# Tuning a minibinder against spermidine acetyltransferase

The target is a spermidine acetyltransferase from Pseudomonadota: MSTRLSYIKVGQFNLDQVMALSVRDSEKHLIASNAEWLADAAHEPDALSFAIHAGPQAVGLISVIDPRVIEDAEEDFQPQHLYVWRLMIDQAHRGYGYGAAAIAFAAELARIMGLKGVSLTTMDRAAGNALPFYNSLGFQPTGRRLNGEVELLRDGVIAGDKTHA

The starting binder has 84 residues: MEEYFILVFRLSETNLVIKFPFPPDKIRDLREFKRDILFIMRMFQDSGRKGIEFFFEKPSEFKELAKDYKESFKELREFIELLE

Predicted complex (target, then binder):
């Protein structure tokens, strides 16, 4: 039973819903709360944050950074890959494929922007980490570690204009 | 039920949909909203421009709200046309 997802810019309209979302208690050592993260995001003008909605229900948060406008981007980013800065799915809404759909959204956004794909960092040693999830989506390690996290990337399949459709 | 204008960007060849809620109390000063639109449009500046649609979502309350903010909608439409 698939629900069409909407990606709605975080703002006054949905802030309360986004702040109410939480990961499991067992995962809180991996990721800051949405409230803490949104406070950090307010100081990053080159980031876009979207509430992930299944119908009227907010189920997650995804935020991306466009590396093309970052000075010395190669220090902390892959310059040709859209950076997924945050992805969380609310604990009550896990198991419906929303995380994979959100990554597909980011990959399509990267394609429209003319970027090669998506990159991110994630913890690979703490219990309950998301590395198996990203591996299942075809992410590969870049060989770098940034702030103790492994850097991953995935090139998007460029399918849209191969035939001049 | 909340009364927001919702700006929708849609890539018609896919089902990629991005929505920007626009609260009515900010409609008389569109500077923040234009900044957000400009930021999004610049993210797509190197893409092929085919299939990108821009429109306001039409909820049941849209007709009433649109009448009250006619000048702001005109200004916004003109702004977006300048970016294309």
């Amino acid at each position: 039973m698939s629900t069409r997802l909407s990606y709605i810019k975080v703002g006054q309209f949905n802030l309360d819903q986004v702040m109410a979302l939480s990961v499991r208690d067992s995962e809180k050592h991996l990721i800051a709360s949405n409230a803490e993260w949104l406070a950090d995001a307010a100081h990053e003008p080159d980031a876009l944050s979207f509430a992930i909605h299944a119908g009227p229900q907010a189920v997650g948060l995804i935020s991306v950074i466009d590396p093309r406008v970052i000075e010395d981007a190669e220090e902390d980013f892959q310059p040709q890959h859209l950076y997924v800065w945050r992805l969380m799915i609310d604990q009550a809404h896990r198991g419906y494929g929303y995380g994979a759909a959100a990554i597909a959204f980011a990959a399509e956004l990267a394609r429209i922007m003319g970027l090669k794909g998506v990159s991110l960092t994630t913890m690979d040693r703490a219990a309950g980490n998301a590395l198996p999830f990203y591996n299942s989506l075809g992410f590969q390690p870049t060989g770098r570690r940034l702030n103790g996290e492994v850097e991953l990337l995935r090139d998007g399949v460029i399918a849209g204009d191969k035939t001049h459709a | 039920m909340e009364e927001y204008f919702i700006l929708v960007f849609r890539l018609s060849e896919t089902n990629l949909v991005i929505k920007f809620p626009f609260p009515p109390d900010k409609i008389r000063d569109l500077r923040e909203f234009k900044r957000d639109i400009l930021f999004i449009m610049r993210m797509f500046q190197d893409s092929g421009r085919k299939g990108i649609e821009f429109f306001f979502e039409k909820p049941s309350e849209f007709k009433e709200l649109a009448k009250d903010y006619k000048e702001s909608f005109k200004e916004l439409r003109e702004f977006i046309e300048l970016l294309e």

## The site

The target offers a strand running from L5 to K9, flanked by R4 and F13, and a helix spanning A104 to M113. Target L48 and F50 add nonpolar surface from a further strand. The starting binder pairs its second strand with the target's through backbone hydrogen bonds, while its second helix rests against target L48 and the end of the target helix.

Every structure and outcome here comes from computation; no affinity has been measured. Each round tests mutations on the incumbent, the best design so far.

## The helix end and the strand edge

Were the binder to take on S47→F and E61→S in round 1, predicted binding would improve. Loop residue S47 hydrogen-bonds to the backbone of target I112, whereas F47 lies against target M113 and G114. Binder F20 also gains target F50. Covering nonpolar surface may repay the lost hydrogen bond, though E61→S, which makes no lasting contact, cannot be ruled out. Both mutations carry forward.

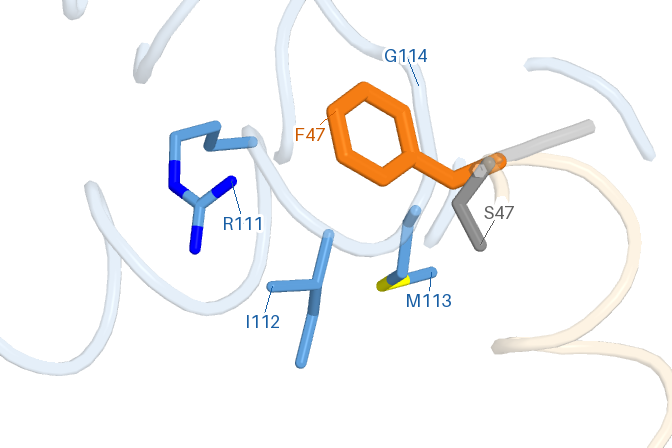
S47→F beside target R111, I112, M113 and G114, with the old side chain gray, the new one orange and target residues blue. Here and below, any dashes link polar atoms that lie close in one sampled model; the text follows the consensus of the predictions, so the two can differ.

In round 2, the K19→E, P21→D variant is predicted to be a far worse binder than the incumbent. K19 pairs through its backbone with target Y7 and K9, and P21 nestles against target I8 and F13. The variant has no reliable docked position. Aspartate plausibly suits that greasy patch poorly, but either mutation could be responsible. Both are dropped.

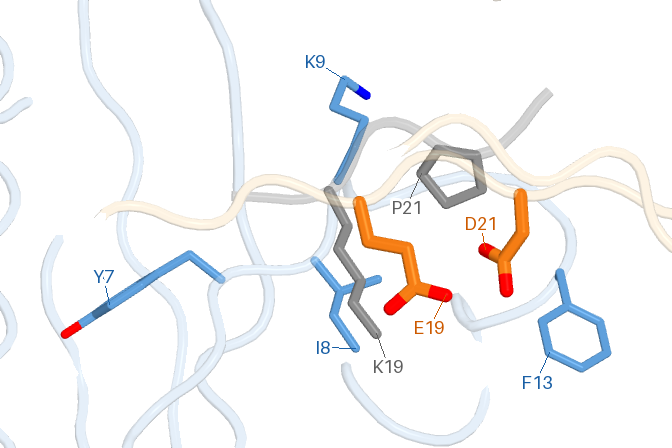
K19→E and P21→D with target Y7, I8, K9 and F13.

For predicted binding, round 3's R31→K and G48→N are beneficial. Neither position, in the second helix and a loop respectively, holds a target contact before or after, so the contacts leave the gain unexplained. Both join the incumbent.

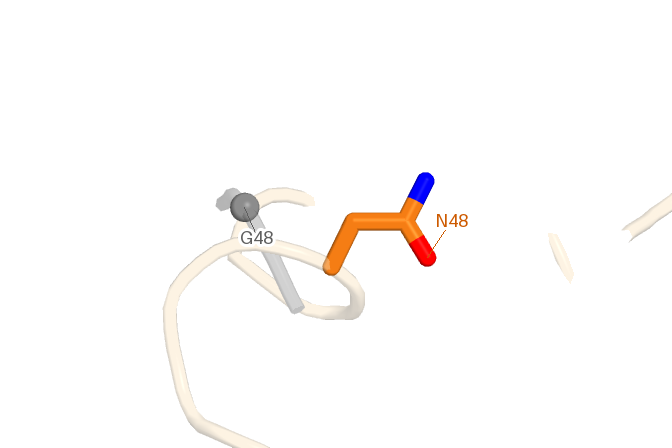
G48→N, with the old binder overlaid on the new pose and no target residue near enough to draw.

## The paired strand and its surroundings

After N15→G, K19→R and Q45→E in round 4, predicted affinity is much lower. In the incumbent, N15 leans on target R4, K19 pairs with the target strand, and loop residue Q45 grazes target I112. The variant cannot be placed with confidence. Glycine may loosen the start of the binder strand, though three changes at once obscure the cause. None is kept.

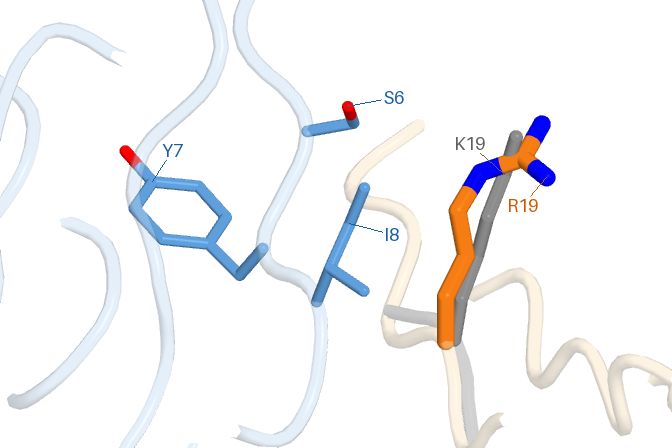
K19→R with target S6, Y7 and I8.

When you put V17→A and F20→W into the binder in round 5, predicted affinity falls sharply. Both sit on the paired strand. A17 keeps its backbone pairing with target Y7 but loses valine's packing on target R4 and S6. W20 retains target K9 and F50 and adds target L48, and the binder shifts. Alanine favors strands less than valine does, which may contribute. The incumbent stands.

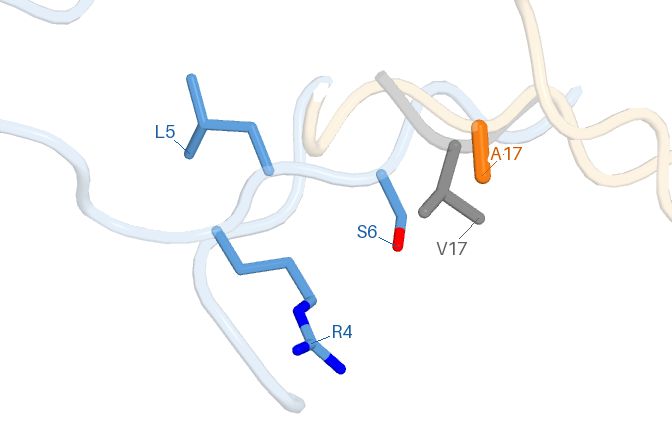
V17→A with target R4, L5 and S6.

Were the binder to adopt P21→E and I52→Q in round 6, much of its predicted binding would be lost. P21 covers target I8 and F13, and I52, on the third strand, covers target I112. No trustworthy pose emerges once both are polar, perhaps because these nonpolar patches poorly repay stripping water from polar groups. Neither mutation stays.

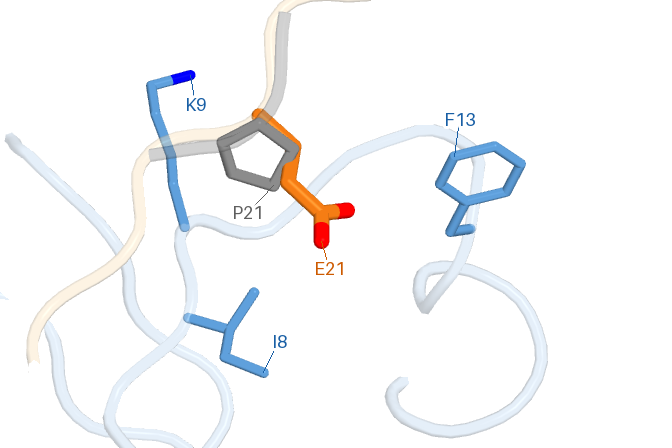
P21→E with target I8, K9 and F13.

Round 7's R28→I, D29→G variant is modelled as a far weaker binder than the incumbent. R28 in the first helix and D29 in the following loop make no persistent target contact, yet the variant's docking becomes uncertain. An effect on the binder's own fold is possible, but the contacts offer no explanation. Both are discarded.

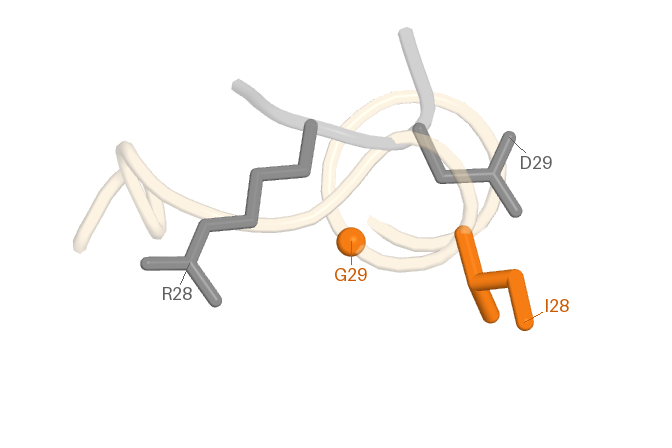
R28→I and D29→G, with the variant overlaid on the earlier design's pose and no target residue within drawing range.

For predicted binding, round 8's V17→A and D29→G are very harmful. A17 loses both its packing and its backbone pairing, only brushing target Y7 and F105, while G29 skims target Q12. The binder shifts, gaining a salt bridge from its E13 to target R111 but pulling F20 off target F50 and I52 off target I112. As in round 5, alanine at 17 accompanies a displaced binder, suggesting that valine helps seat the strand. The pair is set aside.

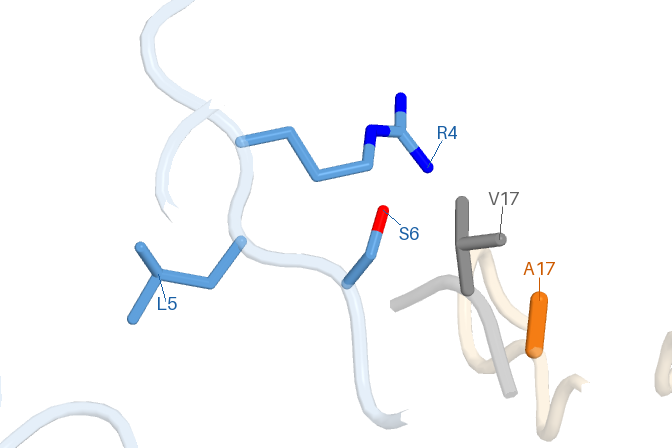
V17→A beside target R4, L5 and S6.

After N15→T and Q45→Y in round 9, expected affinity is far lower. These replace the residues touching target R4 and, lightly, target I112, and no dependable pose remains. The same positions change in round 4, so the evidence cannot say which is sensitive. The incumbent is unchanged.

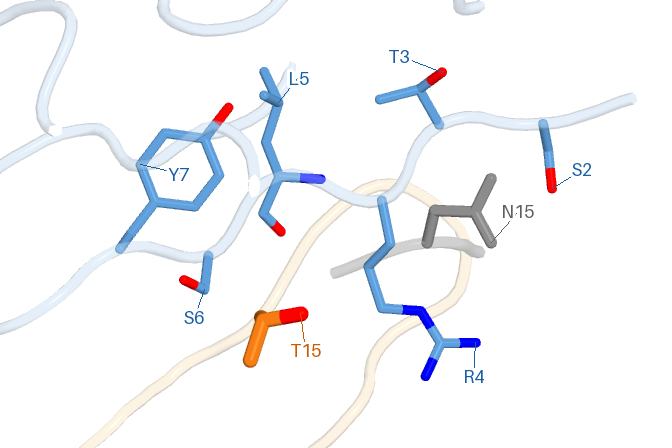
N15→T, with the variant overlaid on the earlier design's pose, beside target S2 through Y7.

## The face of the target helix

When you put L11→V and I52→L into the binder in round 10, predicted affinity roughly holds. On the first strand, L11 packs against target E108, while the shorter V11 only grazes target E108, R111 and I112. L52 covers target I112 as isoleucine does. These swaps preserve nonpolar character and seem tolerated together, but neither is adopted.

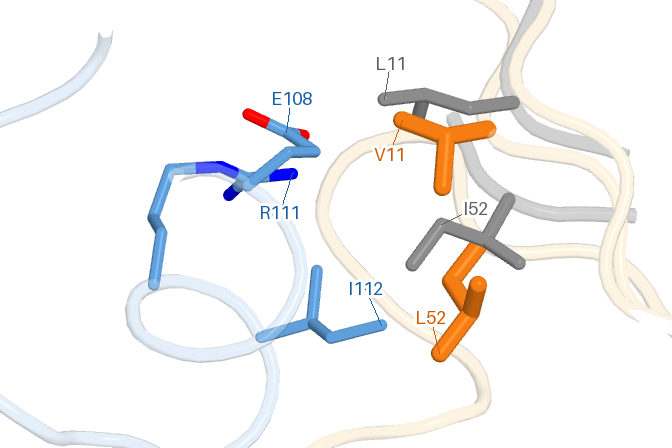
L11→V and I52→L with target E108, R111 and I112.

Were the binder to take on S12→K and L16→A in round 11, the result would be stronger predicted binding. A16 keeps leucine's contacts with target Y7 and F105 but gives up target E108. The backbones of K12, previously out of contact, and binder E13 now hydrogen-bond to that glutamate. Binder L11 gains target F105 and L109, while N15 loses its packing on target R4. A smaller residue at 16 may let the loop settle against the helix, though neither mutation is tested alone. Both carry forward.

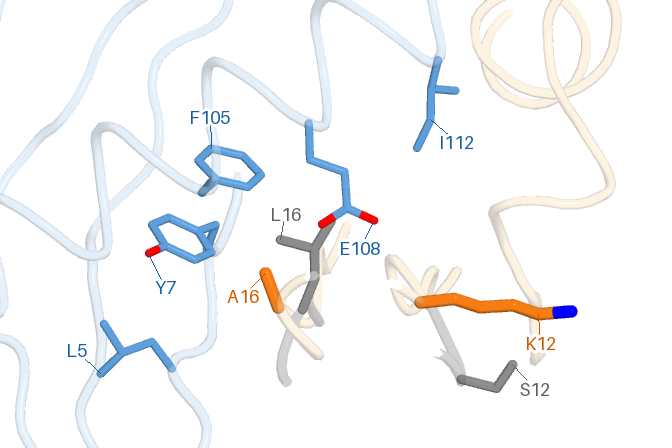
L16→A and S12→K with target L5, Y7, F105, E108 and I112.

## The patches around target F13 and F50

In round 12, the Y4→I, R28→I variant is predicted to bind far worse than the incumbent. I4, near the binder's N-terminus, still touches target F13 as tyrosine does, and position 28 remains out of contact. Binder L11 loses target L109, but new contacts appear elsewhere, including binder F39 on target L48. The contacts hardly explain so large a loss; R28→I, shared with round 7, is a suspect. Both are rejected.

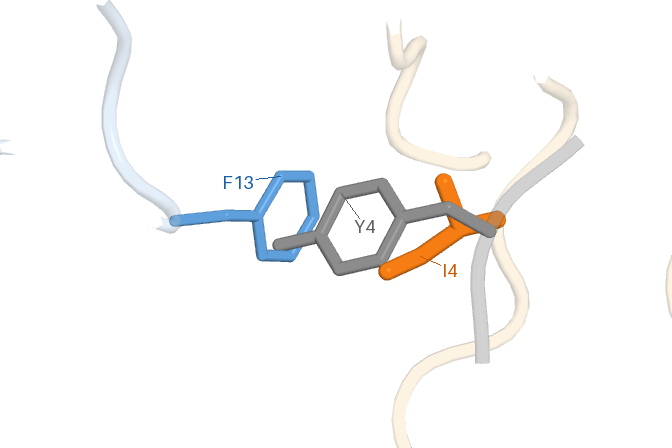
Y4→I with target F13.

For predicted binding, round 13's F20→W and D29→G are harmful. W20 keeps target K9 but trades target F50 for L48, and G29 stays clear of the target. Tryptophan may fit this spot less well than phenylalanine, although D29→G confounds the comparison. The loss is milder than in rounds 5 and 8, where each accompanies V17→A, further implicating that alanine. Neither is retained.

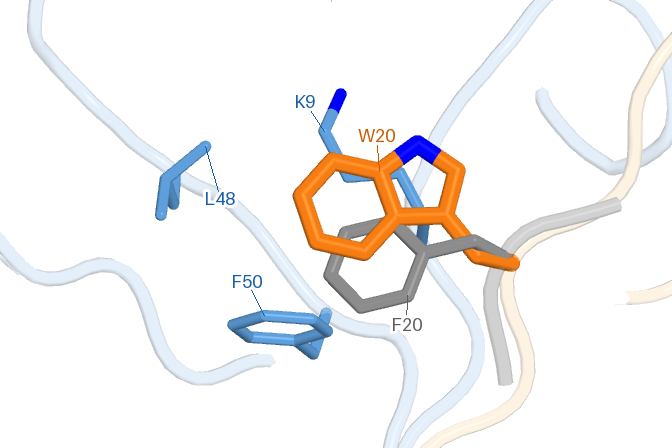
F20→W with target K9, L48 and F50.

## Where the strands meet the helix

After L11→S, E13→Y and V17→A in round 14, computed affinity is much lower. S11 exchanges leucine's packing on target F105, E108, L109 and I112 for a hydrogen bond to E108. Y13 loses the loop glutamate's contacts, including its salt bridge to target R111. A17 keeps its backbone pairing but releases target R4, and the binder shifts again. Lost packing is a plausible cause, with blame undivided among the three. All are dropped.

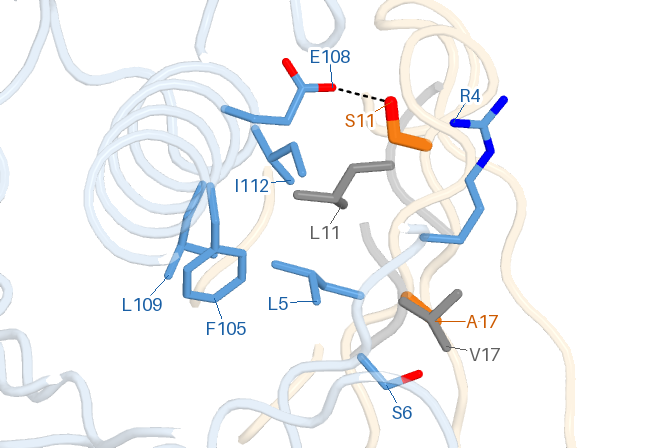
V17→A and L11→S with target R4, L5, S6, F105, E108, L109 and I112.

When you put R10→E, L11→I and P21→R into the binder in round 15, predicted affinity drops steeply. On the first strand, E10 turns a like-charge encounter with target R4 into a salt bridge. However, I11 loses target L109, R21 loses target F13, and binder K12 and E13 lose their backbone bonds to target E108. An attractive charge pair does not guarantee a better design. The incumbent remains.

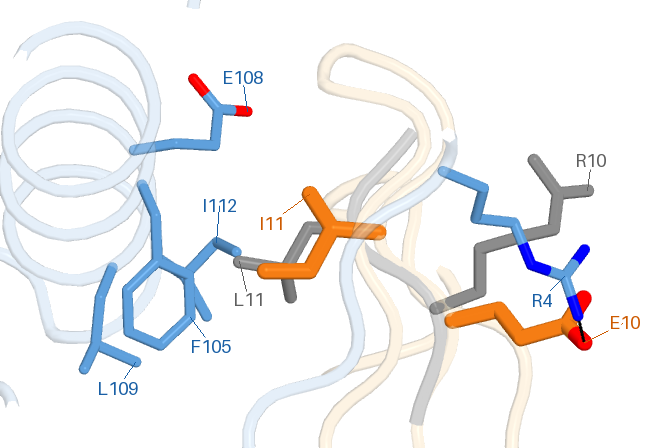
L11→I and R10→E with target R4, F105, E108, L109 and I112.

Were the binder to accept M1→R and F20→L in round 16, predicted binding would suffer greatly. The terminal methionine lies on target I8 and F13, which arginine abandons. L20 keeps target K9 but no longer reaches target F50. A new salt bridge from binder D36 to target K9 apparently cannot offset the uncovered nonpolar surface. Neither mutation goes forward.

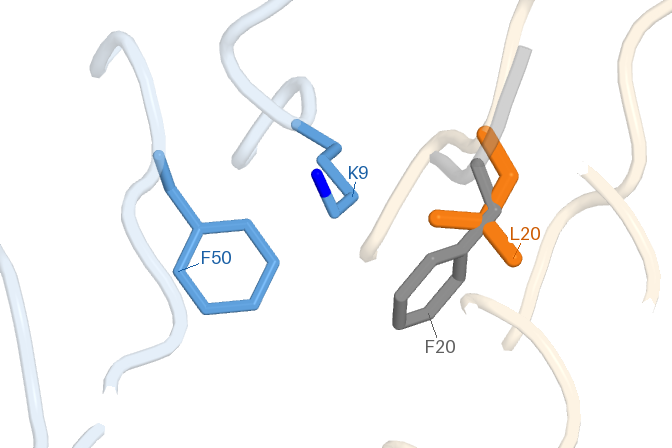
F20→L with target K9 and F50.

Round 17's L11→V, T14→I, M43→L variant is predicted to be a better binder than the incumbent. Loop residue I14 gives up threonine's hydrogen bonds to target E108 but packs on target A104, F105 and E108. V11 retreats to target E108 alone, and L43, in the second helix, moves from target L48 to M113. Binder K12 and E13 lose their bonds to target E108, while binder K50 gains hydrogen bonds to target R111 and I112. Isoleucine may take over the covering of F105 from L11, though no mutation is isolated. All three are kept.

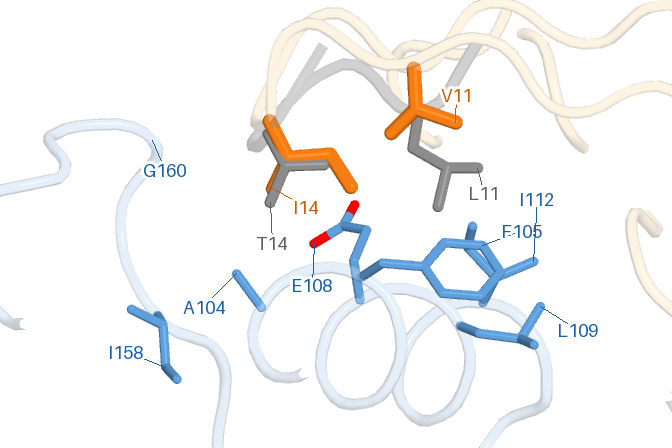
T14→I and L11→V with target A104, F105, E108, L109, I112, I158 and G160.

## What the target wants

The best design overall carries L11→V, S12→K, T14→I, L16→A, R31→K, M43→L, S47→F, G48→N and E61→S. It has a confidently modelled interface and is predicted to bind far better than the start.

Its sequence is: MEEYFILVFRVKEINAVIKFPFPPDKIRDLKEFKRDILFIMRLFQDFNRKGIEFFFEKPSSFKELAKDYKESFKELREFIELLE

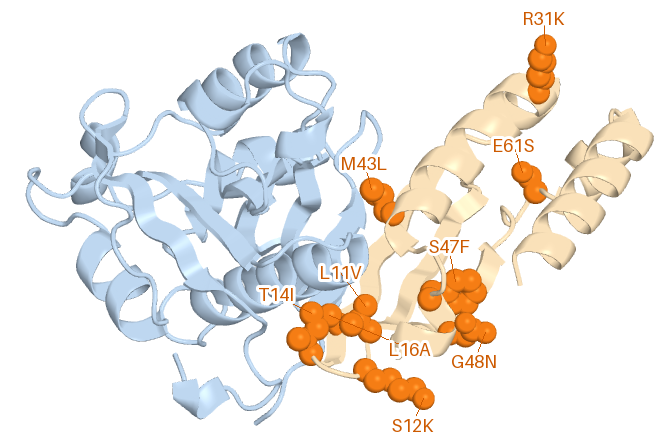
The final complex, with the target pale blue, the binder pale orange and side chains that differ from the start as orange spheres.

The predictions favor a paired strand surrounded by nonpolar packing, although grouped mutations make each positional preference an inference. Binder V17 and K19 supply backbone hydrogen bonds to target L5, Y7 and K9, with N15 against target R4. Binder I18 and F20 cover target F50, and M1, Y4 and P21 share the patch at target I8 and F13.

Along the target helix, the predictions favor a branched nonpolar residue at binder position 14 over target A104 and F105, with valine at 11 and a small residue at 16. Nonpolar residues at binder 43, 44 and 52 cover target I112 and M113. F47 is retained but is not among the final contacts.

The models argue against alanine at binder position 17, charged residues at 21, and tryptophan or leucine at 20. Variants that alter binder K19, N15 with Q45, or the outlying R28 and D29 also fare poorly. Above all, they disfavor giving up strand pairing or nonpolar packing for a new salt bridge.